Student: The target is a bacterial Thoeris protein ThsB TIR-like domain-containing protein: MGAHLASLLDDLGGDMAKTRMFISFDYDHDDALKTLLVGQAKNPDSPFELADWSIKEHIDGDWKAKARTRIRAVDVVCVICGGQTDTAAGVSAELEIAKEEGKPHFLLNGYSGKEGKKPKAATAVDKVYEWTWENLKQLVGGAR

The starting antibody Fv is: VH: QITLKESGPTLVKPTQTLTLTCTVSGFSLTSYRVHWIRQPPGKALEWLGVIYRDGDTDYNAAFMSRLTITKDNSKNQVVLTMNNMDPVDTATYYCARLNNDISSFDYWGQGTLVTVSS VL: DIQMTQSPSSLSASVGDRVTITCKASQDIYTGLAWYQQKPGKAPKLLIYDTSSRFTGVPDRFSGSGYGTDFTFTISSLQPEDIATYFCQQALLDTHTFGQGTKLEIK

Folding the sequences together gives this model.
Amino acid sequence: MGAHLASLLDDLGGDMAKTRMFISFDYDHDDALKTLLVGQAKNPDSPFELADWSIKEHIDGDWKAKARTRIRAVDVVCVICGGQTDTAAGVSAELEIAKEEGKPHFLLNGYSGKEGKKPKAATAVDKVYEWTWENLKQLVGGAR
Amino acid sequence: QITLKESGPTLVKPTQTLTLTCTVSGFSLTSYRVHWIRQPPGKALEWLGVIYRDGDTDYNAAFMSRLTITKDNSKNQVVLTMNNMDPVDTATYYCARLNNDISSFDYWGQGTLVTVSS
Amino acid sequence: DIQMTQSPSSLSASVGDRVTITCKASQDIYTGLAWYQQKPGKAPKLLIYDTSSRFTGVPDRFSGSGYGTDFTFTISSLQPEDIATYFCQQALLDTHTFGQGTKLEIK
């Protein structure tokens, strides 16, 4: 049993792809946080890769349809919560789309020692997690 | 070709208001935020503040009571206003563009030395 | 504010030497650190962003590494044109703070 299980885990490990992440962030104020998450994804131990992120374009009907297509293409949405995220309409729309599409998502507190603002589409069940490497790995794996 | 250039007075008396203009070329103020940073002679750089693409601003807490940053997107100008100048405010003043994709100041103006003395 | 402590404050080395400068943050900044070169009377020039990525046109003798609070900048083979002051910058928070600088001279 043990040898069979180890062989099965080897097969799964050899075939596992990294979780594809979309980063939702306030482009105007929190770009440094997106850059940091990009850097963390380069860690050899990272269980995720970055597939997409928020763009600087204005929200309109065409933008929302494009955002939905991009969110459908990833495995998880990470929302970075900064100081003005509660007024970031693009972030709120991306989170709303993720919820409508049934896409796994989580919120990270962007700045240590500060309380990050939730986007308007967030509800009470959308906890803002501390941004640590260990938390990030657990959240990517589905822990909530 | 991306350039930033600071212009304004080089000598200011104590208590006077400093006004500096950063004129940019090769990029749009609707696409990039611009920061003001100063360097007292022989000392470290000090970040003063930023004007974002949408015109929102943030300031260094040490200066926020006397500092205003504005811009005119159509004129490619960012304006720093600093009230109640003091000799300790003598410094080279820079404007710099932050590149959101790398979260770093990729282009700087040449700087303008502002001397505050009677 | 995040304080950036840089060492050494000055350094003298020969052409061809490996030069190492360190920067320490007062709190975790992950990889949010940049390195700049400033020659006397000139504006700073970006060399390294995001801890280890070279900016466009920067020679490969310049490199950076680190994570969290401890960061290192290296010039693998010092050239005469590298006479300058080098400083780090935390690029995590909008209230950007800079190291005091390391003045590099050639023996």
């Amino acid at each position: 049993m043990g040898a069979h299980l180890a062989s099965l885990l080897d097969d799964l490990g050899g075939d596992m792809a990294k979780t594809r992440m979309f980063i939702s962030f306030d482009y105007d104020h929190d770009d440094a946080l997106k850059t940091l998450l990009v850097g963390q994804a380069k860690n050899p131990d990272s269980p995720f890769e970055l597939a997409d992120w928020s763009i600087k374009e204005h929200i309109d009907g065409d933008w929302k349809a494009k955002a939905r297509t991009r969110i459908r293409a990833v495995d998880v949405v990470c929302v970075i919560c900064g100081g003005q995220t509660d007024t970031a309409a693009g972030v709120s729309a991306e989170l709303e789309i993720a919820k409508e599409e049934g896409k796994p998502h989580f919120l990270l507190n962007g700045y240590s020692g500060k309380e990050g603002k939730k986007p308007k589409a967030a509800t009470a069940v959308d906890k803002v997690y501390e941004w640590t490497w260990e938390n990030l790995k657990q959240l990517v794996g589905g822990a909530r | 070709q991306i350039t930033l250039k600071e212009s304004g007075p080089t000598l200011v008396k104590p208590t006077q208001t400093l006004t500096l203009t950063c004129t940019v070329s090769g990029f749009s103020l609707t696409s990039y935020r611009v920061h003001w940073i100063r360097q007292p002679p022989g000392k470290a750089l000090e970040w003063l503040g930023v004007i974002y693409r949408d015109g929102d601003t943030d300031y260094n807490a040490a200066f926020m009571s006397r500092l205003t940053i504005t811009k005119d997107n159509s004129k490619n100008q960012v304006v720093l206003t600093m009230n109640n100048m003091d000799p300790v405010d003598t410094a080279t003043y820079y404007c710099a563009r932050l590149n959101n994709d790398i979260s770093s100041f990729d282009y700087w103006g040449q700087g303008t030395l502002v001397t505050v003395s009677s | 504010d995040i304080q950036m402590t840089q060492s050494p404050s000055s350094l003298s080395a020969s052409v061809g030497d490996r030069v190492t400068i360190t920067c320490k943050a007062s709190q975790d900044i992950y990889t949010g650190l940049a390195w700049y070169q400033q020659k006397p009377g000139k504006a700073p020039k970006l060399l390294i962003y995001d801890t280890s990525s070279r900016f466009t046109g920067v020679p490969d003798r310049f490199s950076g590494s680190g994570y969290g609070t401890d960061f290192t900048f290296t010039i693998s083979s010092l050239q005469p044109e590298d006479i300058a002051t080098y400083f780090c910058q935390q690029a995590l928070l909008d209230t950007h703070t800079f190291g005091q600088g390391t003045k590099l001279e050639i023996k």

Tutor: Every structure and binding effect we discuss is a computational prediction, not a measurement.

Student: Numbering each chain sequentially, with H: for heavy, L: for light and no prefix for the target, is binding enhanced by H:R33→Y?

Tutor: No, predicted binding is diminished. This CDR-H1 substitution trades a positive charge for an aromatic ring. Neither design can be placed reliably on the target, so contacts cannot explain the difference. The start remains our template, the best design so far.

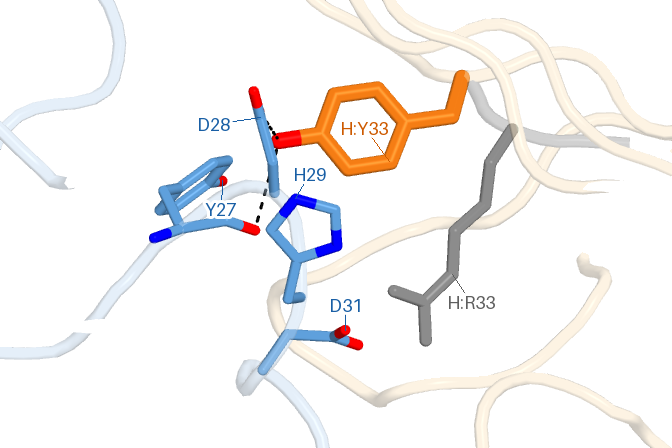
H:R33→Y is shown with the old side chain gray, the new one orange, and target Y27, D28, H29 and D31 blue. Throughout, dashed lines are the polar contacts of just the one model drawn; the text goes by what most predictions agree on, which may be fewer bonds.

Student: True or false: the H:D56→I mutant would outperform the template.

Tutor: True, it is predicted to, and it becomes the template. Where the binding mode was uncertain, there is now a defined one, with this CDR-H2 isoleucine resting against Q84. The packing may help, as may removing an acid from a loop that faces D28.

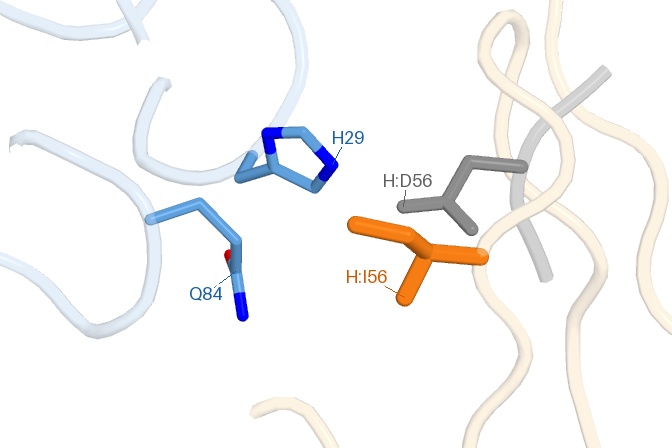
H:D56→I is shown with target H29 and Q84.

Student: How does H:R53→K alter the way the binder recognises the target?

Tutor: Predicted recognition is essentially unchanged, so the template stays. In CDR-H2, the arginine lies against D28 and forms a salt bridge with it. Lysine does both too, suggesting that either positive side chain can serve.

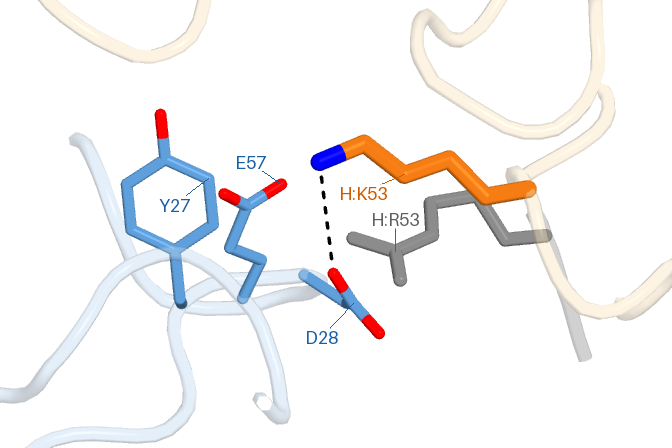
H:R53→K is shown with target Y27, D28 and E57.

Student: Is binding enhanced by L:Y30→D?

Tutor: No, it is computed to be diminished. The CDR-L1 tyrosine sits against L36 and Q40, whereas the mutant has no dependable placement. A short, charged aspartate is probably a poor replacement for a ring covering a hydrophobic leucine.

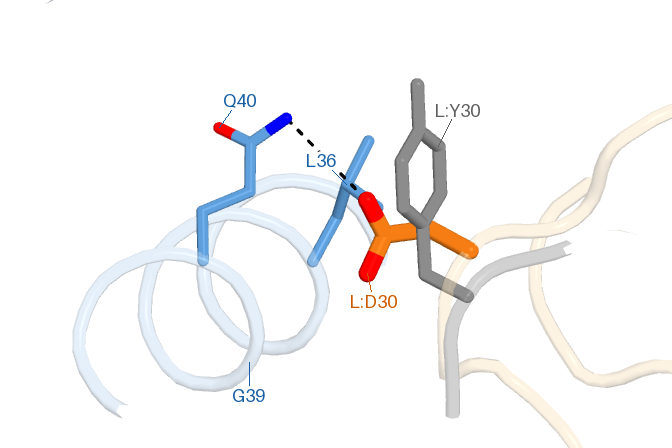
L:Y30→D is shown with target L36, G39 and Q40.

Student: True or false: H:R33→L would bind better than the template.

Tutor: False, it is expected to underperform badly. In this template the arginine forms a salt bridge with D31 and a hydrogen bond to the backbone of D28. Leucine's side chain can do neither, which may be why the binding mode becomes uncertain.

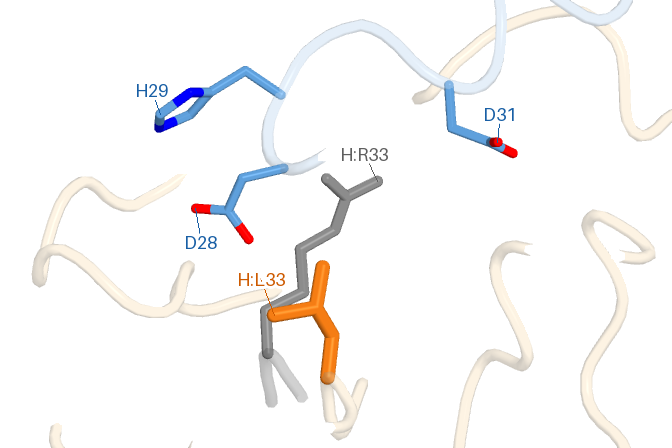
H:R33→L is shown with target D28, H29 and D31.

Student: What does H:S103→A do to recognition?

Tutor: Modelled recognition worsens. This CDR-H3 serine hydrogen-bonds to D31, and with alanine the antibody no longer settles convincingly on the target. Only a hydroxyl is removed, so that small polar group appears to matter.

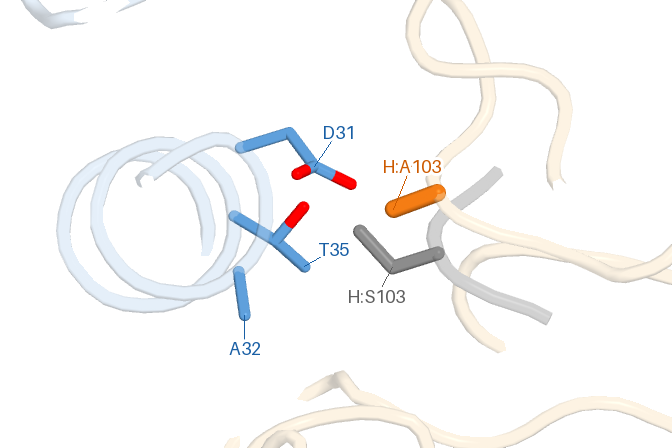
H:S103→A is shown with target D31, A32 and T35.

Student: Does L:L92→V enhance binding?

Tutor: Yes, predicted binding is enhanced, and this mutant becomes the template. Both side chains touch L36 from CDR-L3. Elsewhere, L:Y30 now reaches G39 and framework residue L:Y67 reaches K42, while H:D54 loses an unfavorable approach to the like-charged D28 and H:N100 stops touching D31. The shorter valine may let the whole interface seat more comfortably.

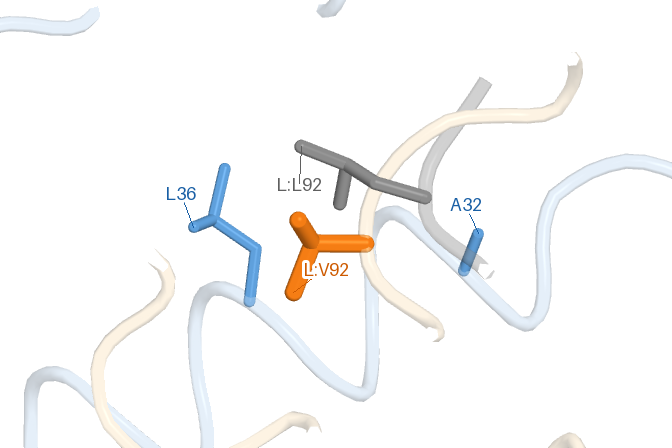
L:L92→V is shown with target A32 and L36.

Student: True or false: H:Y52→T would outperform this template.

Tutor: False, it is predicted to fall far behind. The CDR-H2 tyrosine spans D28 and H29, but threonine reaches only H29. Although H:I56 picks up contact with H29, H:D54 again comes close to D28. Lost coverage and renewed repulsion could both contribute.

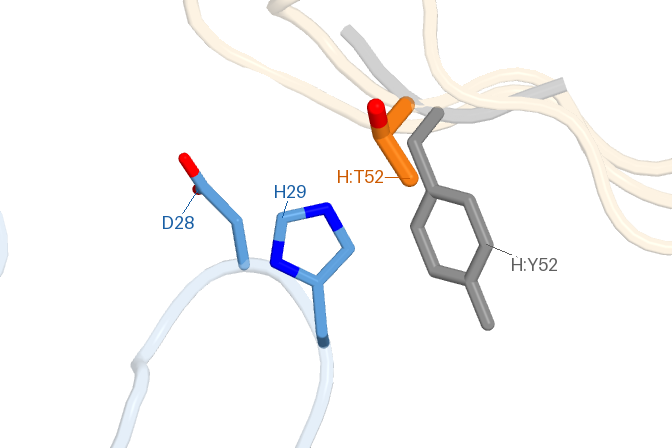
H:Y52→T is shown with target D28 and H29.

Student: How does H:N100→D alter recognition?

Tutor: It worsens greatly in the prediction. The CDR-H3 asparagine touches Y27 and hydrogen-bonds to its backbone. Aspartate loses that bond, lies against Y27 and D31, and gains a salt bridge with K56. New hydrogen bonds also link H:R53 and H:S103 to the target backbone. These gains are probably outweighed by placing an acid beside D31, with H:D54 also nearing D28.

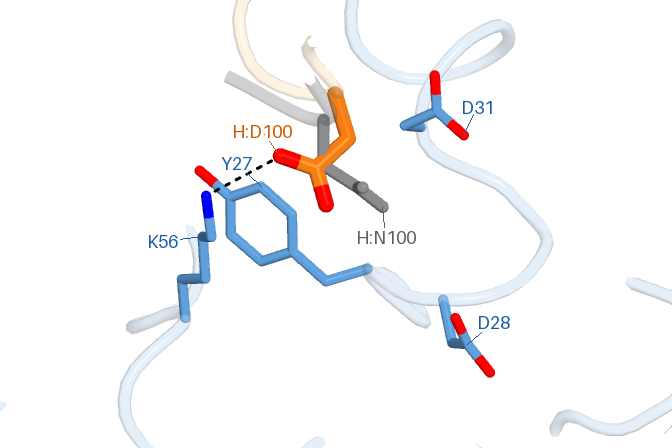
H:N100→D is shown with target Y27, D28, D31 and K56.

Student: Is binding enhanced by H:R33→Y on the current template?

Tutor: No, computed binding is sharply diminished. The arginine's salt bridge with D31 is given up, and no reliable arrangement emerges. With both tyrosine and leucine falling short, bulk seems unable to replace positive charge here.

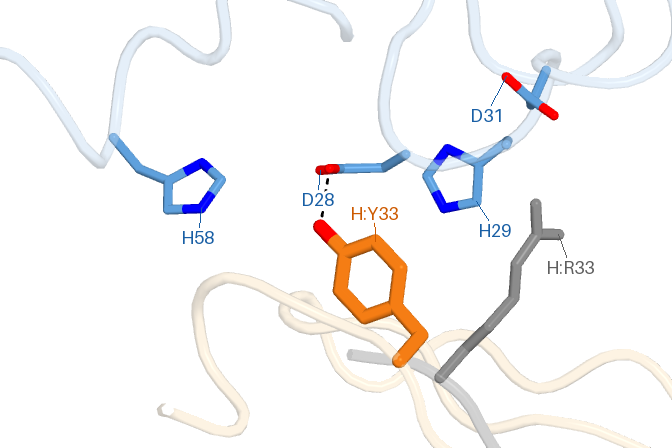
H:R33→Y is shown with target D28, H29, D31 and H58.

Student: True or false: the H:N100→M mutant would beat the template.

Tutor: False, the two are predicted roughly to tie, and asparagine stays. Methionine gives up the bond to the Y27 backbone but packs against Y27 and D31. Hydrogen bonds appear from H:Y32 to K56 and from the H:R53 backbone to D28, while H:D54 nears D28. Since this neutral replacement is tolerated, aspartate's problem is more likely its charge than the missing bond.

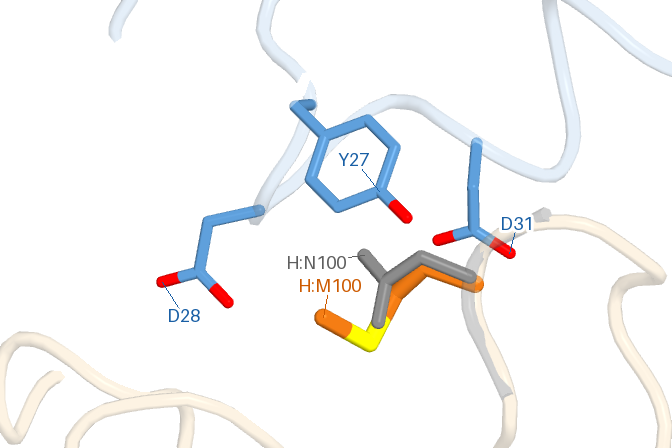
H:N100→M is shown with target Y27, D28 and D31.

Student: How does recognition respond to L:V92→M?

Tutor: It is predicted to worsen. Methionine touches L36 just as valine does, and H:N100 regains contact with D31, so the contacts offer no clear explanation. Valine's advantage over both leucine and methionine suggests that a compact side chain fits best.

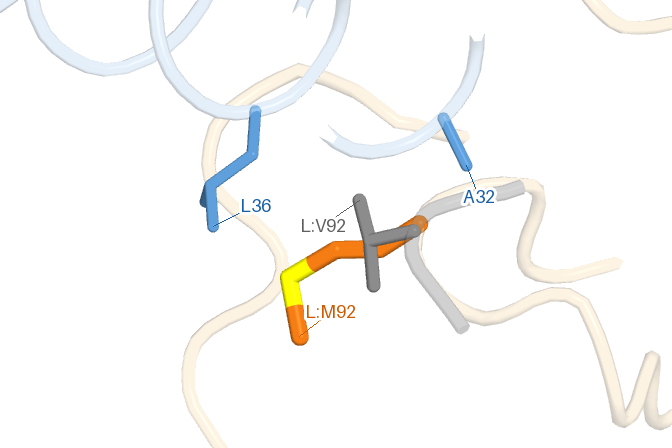
L:V92→M is shown with target A32 and L36.

Student: Is binding enhanced by H:R53→W?

Tutor: No, it is expected to be greatly diminished. Arginine pairs with D28, despite lying near the positive K56, while the tryptophan mutant has no trustworthy placement. The large, neutral ring cannot form that salt bridge and may also be hard to accommodate.

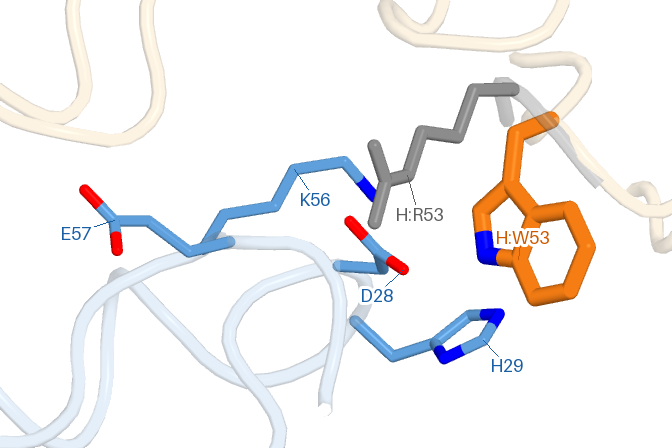
H:R53→W is shown with target D28, H29, K56 and E57.

Student: True or false: H:S103→T would outperform the template.

Tutor: False, they come out about level in predicted binding, so serine stays. Threonine keeps the hydrogen bond to D31, adds bonds to the D31 backbone and T35, and nestles against D31 and A32. The extra contacts bring no evident benefit. Taken with alanine, this points to the hydroxyl as the useful feature.

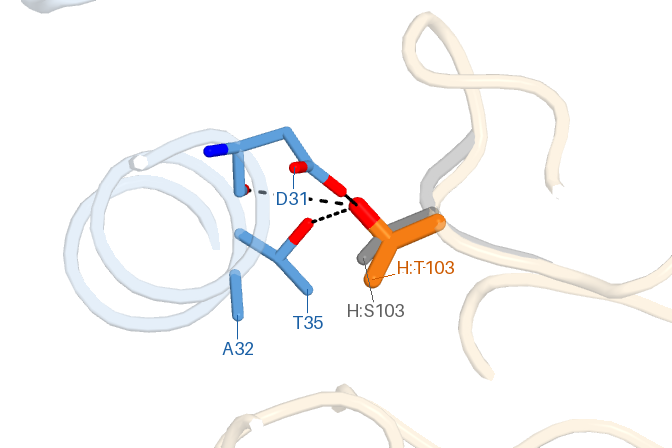
H:S103→T is shown with target D31, A32 and T35.

Student: How does L:H96→R change recognition?

Tutor: Predicted recognition improves, and the substitution joins the template. The CDR-L3 histidine makes no lasting contact, but the longer, positive arginine reaches D31 and forms a salt bridge, the likely source of the gain. H:S103 also packs against D31 now, and L:T31 against K42.

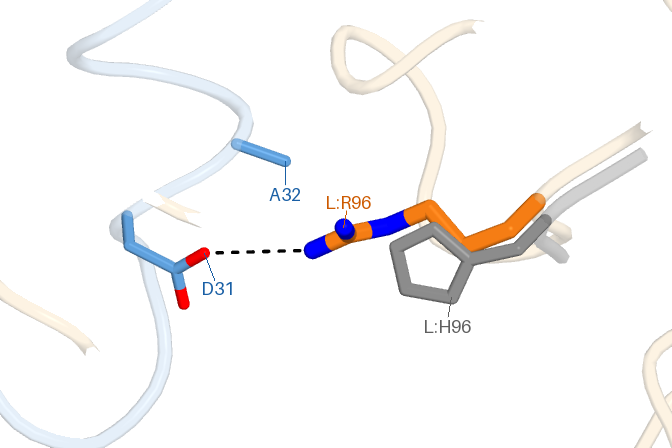
L:H96→R is shown with target D31 and A32.

Student: Does H:S31→T enhance binding?

Tutor: No, modelled binding is essentially unaltered, and the template stands. The CDR-H1 serine hydrogen-bonds to K56 through its own backbone, while threonine has no consistent contact with the target. That bond therefore seems dispensable.

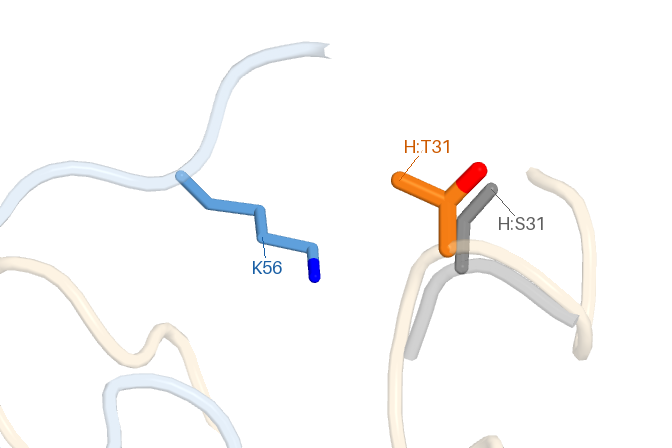
H:S31→T is shown with target K56.

Student: True or false: the H:R53→E mutant would outperform the template.

Tutor: False, it is predicted to underperform by a wide margin. Glutamate still lies against D28, but puts like charges together where arginine made a salt bridge. L:Y67 also loses its hydrogen bond to the N43 backbone. With lysine tolerated and tryptophan not, this position appears to need a positive charge.

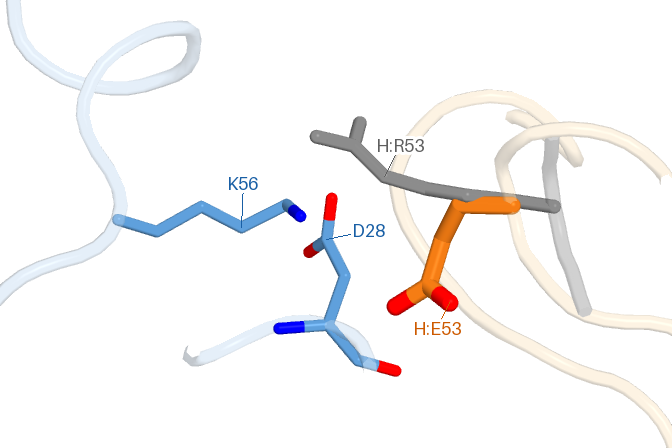
H:R53→E is shown with target D28 and K56.

Student: Which design ranks best overall?

Tutor: The one carrying H:D56→I, L:L92→V and L:H96→R. Its interface is confidently modelled, and it is predicted to bind far better than the start: VH: QITLKESGPTLVKPTQTLTLTCTVSGFSLTSYRVHWIRQPPGKALEWLGVIYRDGITDYNAAFMSRLTITKDNSKNQVVLTMNNMDPVDTATYYCARLNNDISSFDYWGQGTLVTVSS VL: DIQMTQSPSSLSASVGDRVTITCKASQDIYTGLAWYQQKPGKAPKLLIYDTSSRFTGVPDRFSGSGYGTDFTFTISSLQPEDIATYFCQQAVLDTRTFGQGTKLEIK

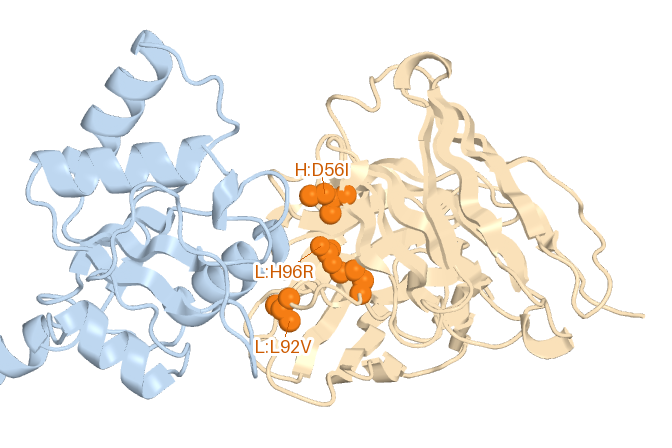
The final complex is shown with the target pale blue, the binder pale orange, and side chains that differ from the start as orange spheres.

Student: What does this target want from a binder?

Tutor: Above all, the predictions favor positive charge facing its acidic D28 and D31: arginine at H:33 and L:96 for D31, and arginine or lysine at H:53 for D28. Around these, they favor a hydroxyl at H:103, tyrosine at H:52 beside H29, and a neutral residue such as asparagine or methionine at H:100 against Y27. For packing, they prefer isoleucine at H:56 against Q84, with tyrosine at L:30 and a compact valine at L:92 against L36. L:D50 pairs with K42 and H:D101 bonds to Y27, though no mutant tests their importance.

The predictions argue against acids at H:53, H:56, H:100 or L:30, against neutral replacements for the arginines at H:33 and H:53, against shrinking the tyrosines at H:52 and L:30, and against longer side chains at L:92. At this site, matching the local charge appears to matter more than simply adding contacts.